# Mutating a nanobody against a clostridial L-rhamnose mutarotase

The target was L-rhamnose mutarotase from Clostridia.

Target sequence: MKKYCIVNEIKPERFEEYVNAHLHPWDELLECLKAAGTKEEYIFMLGNKALVFVECEDMKTYTEKFGKSEVGKKWLEYVADFIEESPFADASGKARDDVNGLRKVFDLNQQLAGKFEEN

Starting nanobody, numbered sequentially along the chain: EVQLVESGGRLVRTGGSLRLSCAASGRTFSDFFMGWFRQAPGKEREVVAAITFSGSNTWHADFVKGRFTISRDNAKNTVYLQMNSLKPEDTAVYYCAALDFMLFHYIEIYWGQGTQVTVSS

Co-folded model of the target and the binder:
């Protein structure tokens, strides 16, 4: 299992819509996230930033199972309207080779197991 | 995987118009957000425009806003860039891109080979 933390900037004028969408999600979204192998997911707000924590097998598998599902695509297109940044905001013109999001610098159970990984 | 082939790049005069096309094959086109990027010699590649799976939302860079319009036709597996009021500063290789991602994190970007646009004075 890999652990990710991803940060998105939310349009200030759409902040409450973003929050409400996640407080009251579609039932089929929840089913789709579980079927895609999501072990845990949390979203915290820091100002207009959404900090999304996801624990899953890996981001590529999660994208294939959730992101490309019919429900996942509808959700992603719906939520994209709340995001301040372009969907290519982190793509400075190169192929992406880093799927990790924010750098993880501590994981208690991995440290206890002597197997710390930055994801 | 997905293969992207751009076309339509050529020499045009300042103030002219040009439409770029990008044909996709290999994977389901509607599974991707699509984008156009450009790269001038000695410059970093920069995003020009982006469009969602269905085309319901688009983004355009400030330097092209009002002049360029991205669109897509999922029945034809094609994304377009309509370029109007062209300036010499728009001279670049234009790349089509398909984004394989979660909402806020890119997993992979698939690139076309690029098409050259040259805008003369």
């Amino acid at each position: 299992m890999k652990k990710y933390c991803i940060v998105n900037e939310i349009k200030p004028e759409r902040f409450e819509e973003y929050v409400n969408a996640h407080l009251h999600p579609w039932d089929e979204l929840l089913e789709c996230l579980k079927a895609a192998g999501t072990k845990e997911e949390y979203i915290f707000m820091l100002g207009n930033k959404a900090l999304v924590f996801v624990e899953c097998e890996d981001m590529k598998t999660y994208t294939e199972k959730f992101g490309k599902s019919e429900v996942g695509k509808k959700w992603l297109e719906y939520v994209a309207d709340f995001i301040e940044e372009s969907p290519f905001a982190d793509a400075s013109g190169k192929a992406r080779d880093d799927v990790n999001g924010l750098r993880k610098v501590f994981d208690l159970n991995q440290q206890l197991a002597g197997k710390f990984e930055e994801n | 995987e997905v293969q992207l082939v751009e076309s339509g790049g050529r020499l045009v005069r300042t103030g002219g118009s040009l439409r770029l096309s990008c044909a996709a094959s290999g994977r389901t086109f509607s599974d991707f957000f699509m984008g156009w990027f450009r790269q001038a010699p000695g410059k970093e590649r920069e995003v020009v425009a982006a469009i969602t799976f269905s085309g319901s939302n688009t983004w355009h860079a400030d330097f092209v806003k009002g002049r360029f319009t991205i669109s897509r036709d999922n029945a034809k597996n094609t994304v377009y860039l309509q370029m109007n009021s062209l300036k010499p500063e728009d001279t670049a290789v234009y790349y089509c891109a398909a984004l394989d991602f979660m909402l806020f994190h890119y997993i992979e970007i698939y690139w076309g080979q690029g098409t050259q646009v040259t805008v003369s004075s």

All structures and binding changes were computed predictions, not laboratory measurements.

## Round 1: Ser30Met + Ser54Val

With Ser30Met + Ser54Val, recognition of the target was predicted to improve over the starting design. In CDR1, Met30 only grazed target Lys73, as serine had. In CDR2, Val54 kept the backbone hydrogen bond to target Glu77 and traded the hydroxyl's bond for packing against that residue. Binder Glu44 also gained a salt bridge to target Lys94. Neither mutation could be credited alone, and the pair became the reference.

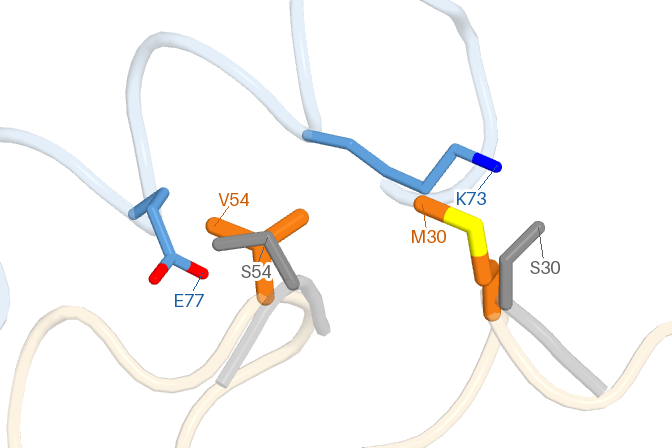
Ser54Val and Ser30Met beside target Lys73 and Glu77, with old side chains gray, new ones orange and target residues blue. In every panel, a dashed line is a polar contact in that particular model; some don't hold up in repeat predictions, and the text doesn't count them.

## Round 2: Asp31Lys + Leu103Lys

Asp31Lys + Leu103Lys made a far poorer predicted binder than the reference and was dropped. Asp31 had formed a salt bridge with target Lys73, while Leu103 in CDR3 had nestled among target Ile6, Val52, Met59 and Tyr62. The variant could not be placed reliably, but charge repulsion and a lysine in a hydrophobic patch were both plausible causes.

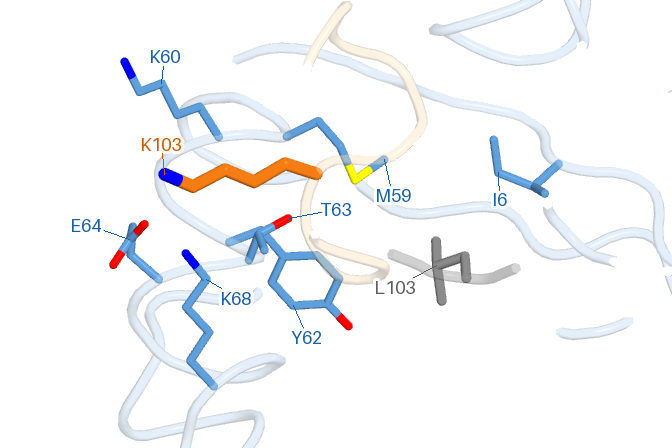
Leu103Lys, overlaid on the reference pose, near target Ile6, Met59 and Tyr62.

## Round 3: Thr52His

Variant Thr52His showed a large loss in computed affinity and was not kept. The CDR2 threonine had hydrogen-bonded to target Glu77. Histidine instead leaned against target Glu77 and Ala80, and the nanobody shifted, suggesting that a small hydroxyl fitted where a ring did not.

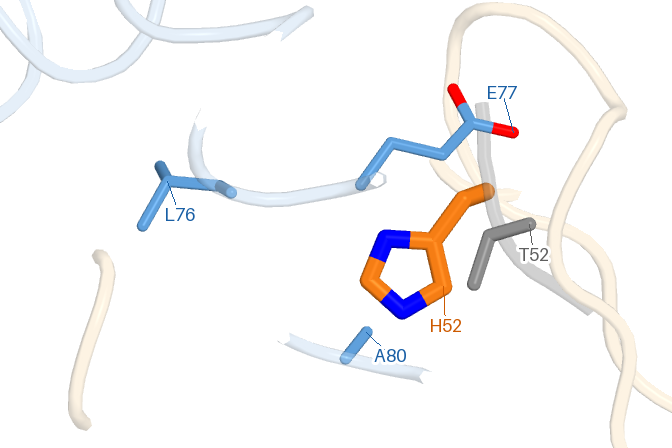
Thr52His with target Leu76, Glu77 and Ala80.

## Round 4: Phe53Ser + Tyr106Phe

With Phe53Ser + Tyr106Phe, recognition was expected to deteriorate sharply, so the reference stood. Ser53 in CDR2 lost the ring's packing against target Lys73 and Leu76. In CDR3, Phe106 gave up a hydrogen bond to the target's Arg96 backbone but reached target Phe88, Ala95 and Asp97. Lost hydrophobic surface at binder position 53 was a possible cause, though it was not isolated.

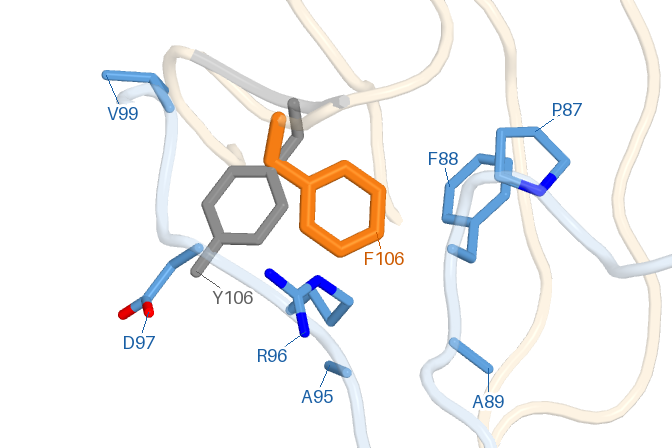
Tyr106Phe with target Phe88, Ala95, Arg96, Asp97 and Val99.

## Round 5: Met34Asp

Met34Asp gave a much weaker modelled binder than the reference and was discarded. Both side chains at this CDR1 position scarcely reached target Phe88, so the contacts did not explain the result. This residue usually points into a nanobody's core, where a carboxylate could unsettle the fold.

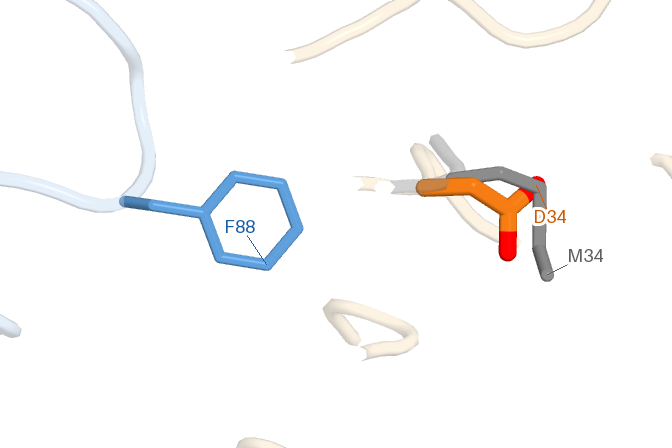
Met34Asp near target Phe88.

## Round 6: Phe33Tyr

Variant Phe33Tyr lost predicted affinity, leaving the reference unchanged. Either CDR1 ring lay against target Pro87, but binder Met102 and Leu103 lost contact with target Met59 and Val52, respectively. The added hydroxyl may have been awkward on this nonpolar surface.

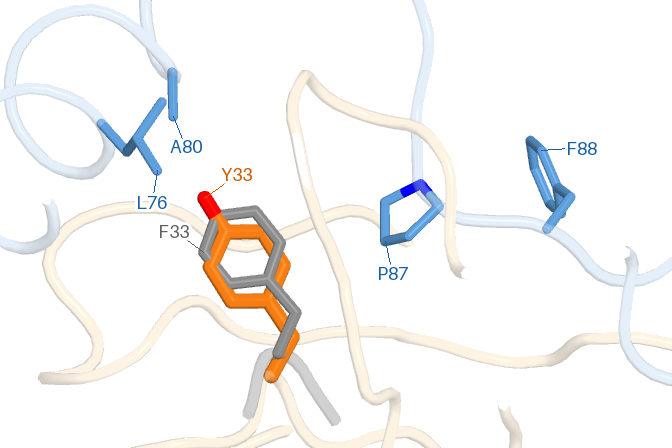
Phe33Tyr with target Leu76, Ala80, Pro87 and Phe88.

## Round 7: Ala50Phe + Leu103Tyr

After Ala50Phe + Leu103Tyr, recognition was predicted to fall steeply, and neither was retained. Phe50 in CDR2 met target Phe88, as alanine had. Tyr103 kept target Tyr62 and hydrogen-bonded to target Glu41, but lost leucine's other packing and its backbone bond to target Asn8. Either ring may have been too bulky.

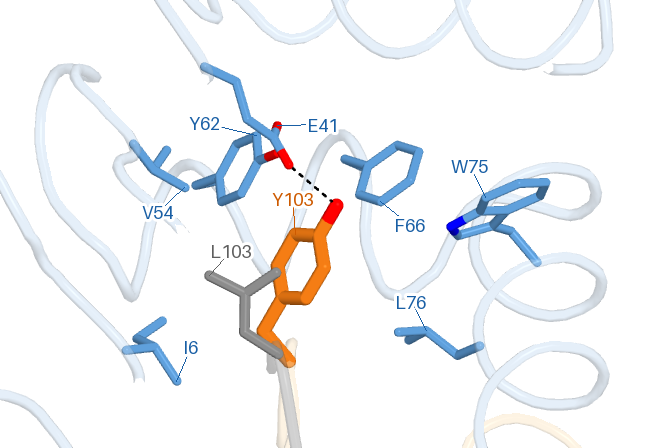
Leu103Tyr with target Ile6, Glu41 and Tyr62.

## Round 8: Phe53Ile + Tyr106Ala

Phe53Ile + Tyr106Ala left predicted binding about level with the reference, which stayed. Ile53 still touched target Lys73 but not Leu76. Ala106 kept packing against target Arg96, without the hydrogen bond or the contact with target Val99, and binder Ile109 picked up target Phe88. The tyrosine seemed dispensable, although opposing effects could have cancelled.

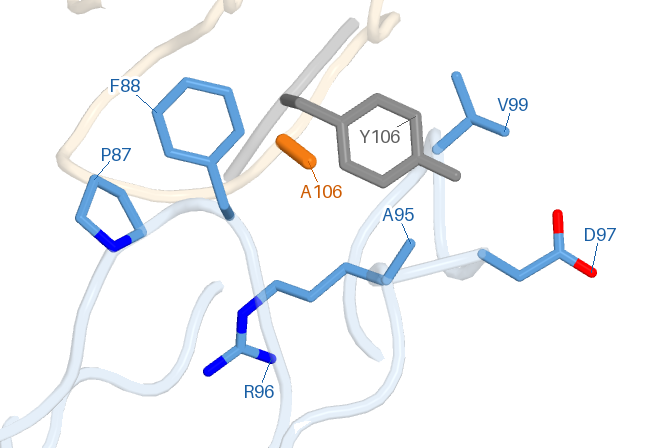
Tyr106Ala with target Phe88, Arg96 and Val99.

## Round 9: Phe33Arg + Tyr106Asn

Variant Phe33Arg + Tyr106Asn suffered a large drop in modelled affinity and was set aside. Arg33 lay against target Phe88 instead of Pro87, Asn106 hardly reached target Arg96 and Val99, and the pose moved. Since alanine had seemed tolerable at binder position 106, the charge replacing a hydrophobic ring was the likelier cause.

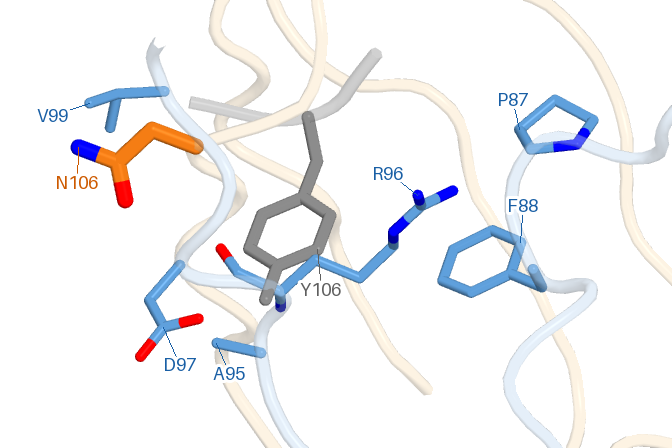
Tyr106Asn with target Pro87, Phe88, Arg96 and Val99.

## Round 10: Gly55His + Ile107Leu

With Gly55His + Ile107Leu, computed recognition worsened greatly, and the reference held. Gly55 in CDR2 had brushed target Glu77, whereas histidine found no lasting partner. Leu107 in CDR3 kept target Met59 and Thr63 and added Lys60, but binder Leu103 lost its bond to target Asn8. The CDR2 turn may have needed glycine's flexibility, or leucine may have nudged CDR3.

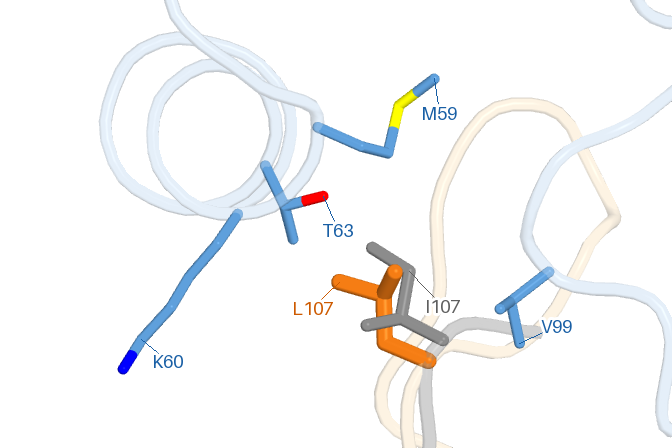
Ile107Leu with target Met59, Lys60 and Thr63.

## Round 11: Ile107Val

Ile107Val was expected to bind about as well as the reference and was not adopted. One carbon shorter, valine retained target Met59 and let go of Thr63, suggesting that the latter contact contributed little.

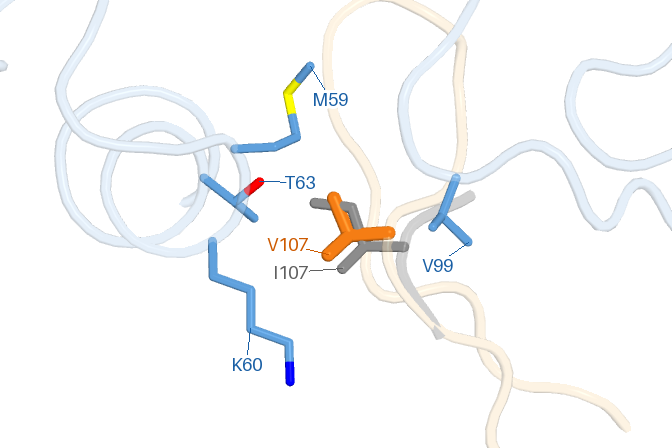
Ile107Val with target Met59 and Thr63.

## Round 12: Trp59Tyr + Phe104Met

Variant Trp59Tyr + Phe104Met had lower predicted affinity and went no further. Trp59 in CDR2 had spanned target Ala80, Glu85, Ser86 and Pro87; tyrosine covered only the last two and hydrogen-bonded to the target backbone at Ala80 instead of Ile83 and Glu85. In CDR3, Met104 kept target Ala80 and Ile83 and reached Asn8, but lost Leu76 and Val79. Reduced aromatic surface at either site could have been responsible.

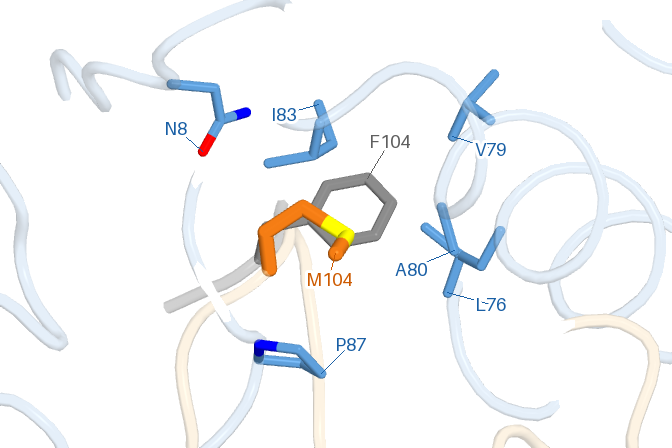
Phe104Met with target Asn8, Leu76, Val79, Ala80 and Ile83.

## Round 13: Phe33Pro + Val54Ile

With Phe33Pro + Val54Ile, recognition was predicted to deteriorate severely, and both were dropped. Ile54 reproduced valine's contacts with target Glu77, whereas Pro33 touched target Phe88 in place of Pro87. Proline, which removed the aromatic ring and constrained the CDR1 backbone, was the more probable cause.

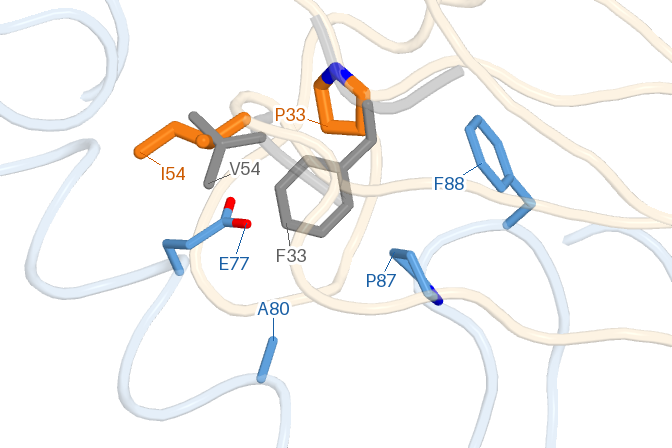
Phe33Pro and Val54Ile with target Glu77, Pro87 and Phe88.

## Round 14: Phe53Trp + His105Tyr

Phe53Trp + His105Tyr produced a far weaker computed binder, so the reference remained. Trp53 still covered target Lys73 and Leu76, but packed against Glu77 without the backbone bond. His105 in CDR3 had contacted target Ile6 and Asp98 and hydrogen-bonded to Arg96; tyrosine touched only target Met59. Losing those polar links may have mattered.

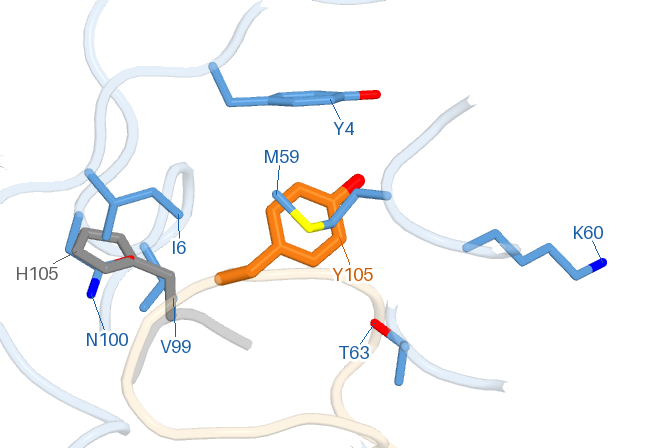
His105Tyr with target Ile6, Met59 and Val99.

## Round 15: Asp31Gln + His105Tyr

Variant Asp31Gln + His105Tyr showed a loss in expected affinity and was not kept. Neutral Gln31 forfeited the salt bridge to target Lys73. Tyr105 now contacted target Ile6, Met59, Val99 and Asn100, but again lacked the bond to Arg96. Extra packing apparently could not replace the two polar interactions.

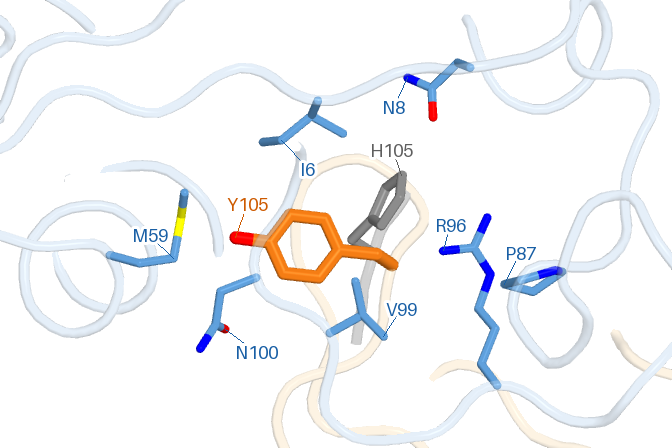
His105Tyr with target Ile6, Met59, Arg96, Val99 and Asn100.

## Round 16: Tyr106Pro

With Tyr106Pro, recognition was predicted to improve, and this variant became the reference. Proline kept only the packing against target Arg96, while binder Phe101, His105 and Ile109 gained target Leu76, Gly101 and Phe88, respectively. The benefit perhaps came from holding CDR3 in a shape that served the neighbouring residues.

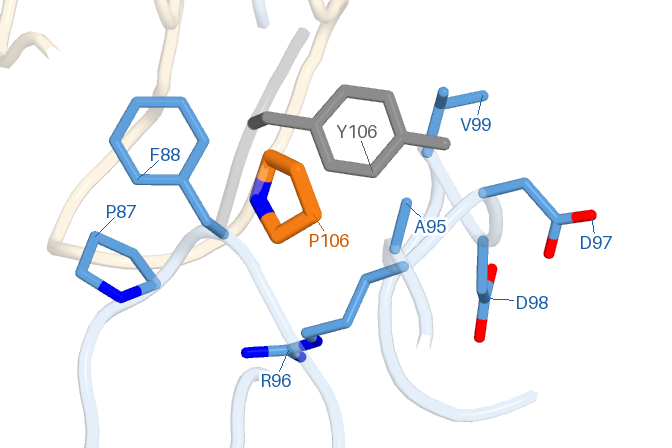
Tyr106Pro with target Phe88, Arg96 and Val99.

## Round 17: Arg27Phe + Phe33His

Arg27Phe + Phe33His was modelled as a much poorer binder than the new reference and was discarded. In CDR1, Phe27 lost arginine's salt bridge to target Glu64 and found no stable replacement. His33 stayed against target Pro87, but with a more polar ring. Both changes could have contributed.

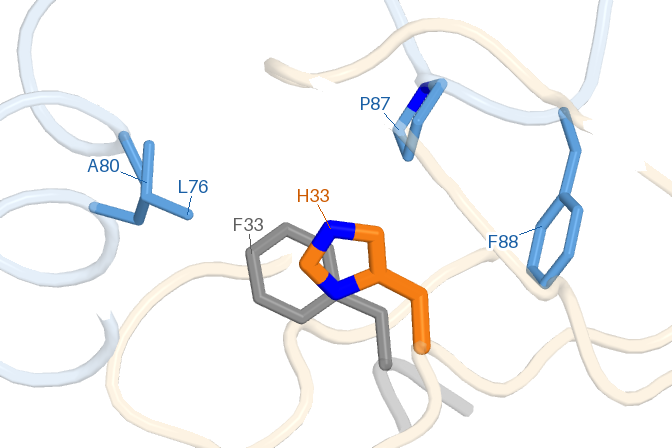
Phe33His with target Leu76, Pro87 and Phe88.

## Round 18: Phe53Ile + Phe104Leu

Variant Phe53Ile + Phe104Leu showed a large predicted loss in affinity, and the reference stood. Ile53 no longer packed against target Leu76 or Glu77, Leu104 kept all of phenylalanine's partners, and binder Arg27 lost its salt bridge. Leucine may have filled its site less well, or Tyr106Ala may have masked a cost of Phe53Ile in round 8.

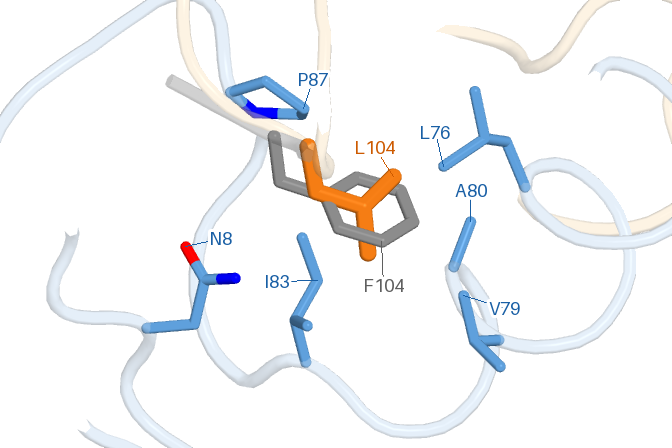
Phe104Leu with target Leu76, Val79, Ala80 and Ile83.

## Round 19: Asn57Thr + Ala97Thr

With Asn57Thr + Ala97Thr, computed recognition improved, and both were carried forward. Asn57 in CDR2 had simply rested against target Asp81; threonine also hydrogen-bonded to its side chain and backbone and reached target Ala80. At the base of CDR3, Thr97 kept alanine's contact with target Phe88, which binder Phe33 now touched too. The new bonds offered an explanation, but neither mutation was tested alone.

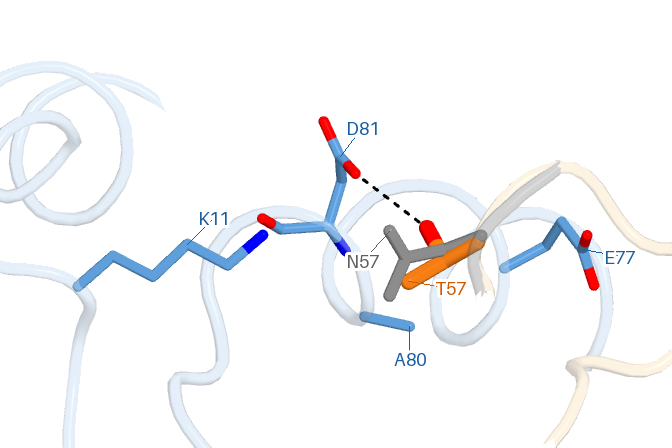
Asn57Thr with target Ala80 and Asp81.

## The final design and the target's preferences

The best design carried Ser30Met + Ser54Val + Asn57Thr + Ala97Thr + Tyr106Pro. It was predicted to bind far better than the start, with a confidently modelled interface.

Final sequence: EVQLVESGGRLVRTGGSLRLSCAASGRTFMDFFMGWFRQAPGKEREVVAAITFVGSTTWHADFVKGRFTISRDNAKNTVYLQMNSLKPEDTAVYYCTALDFMLFHPIEIYWGQGTQVTVSS

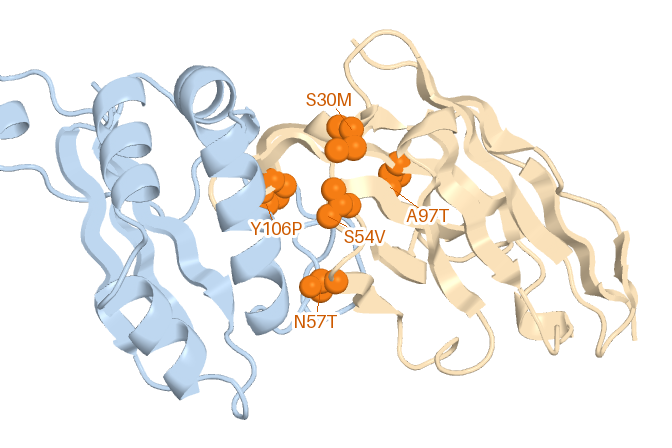
The final complex, with the target pale blue, the binder pale orange and side chains that differ from the start as orange spheres.

The predictions favored a hydrophobic centre. Binder Phe33 and Trp59 lay over the target's Pro87 loop, binder Phe53 and Phe104 met the target helix around Leu76, and binder Leu103 sat against target Tyr62. Binder position 107 accepted either isoleucine or valine against target Met59.

Around that centre, they favored small side chains in CDR2, with Thr52, Val54 and Gly55 gathered at target Glu77 and Thr57 at target Asp81. Binder Arg27 and Asp31 complemented the charges of target Glu64 and Lys73, while His105 and Pro106 in CDR3 suited target Arg96.

They disfavored a ring such as histidine at binder position 52, an acid at 34 and even an added hydroxyl on Phe33. Putting charges on hydrophobic patches, breaking the CDR1 salt bridges and shrinking Trp59 or Phe104 also accompanied predicted losses, though that evidence came only from paired mutations.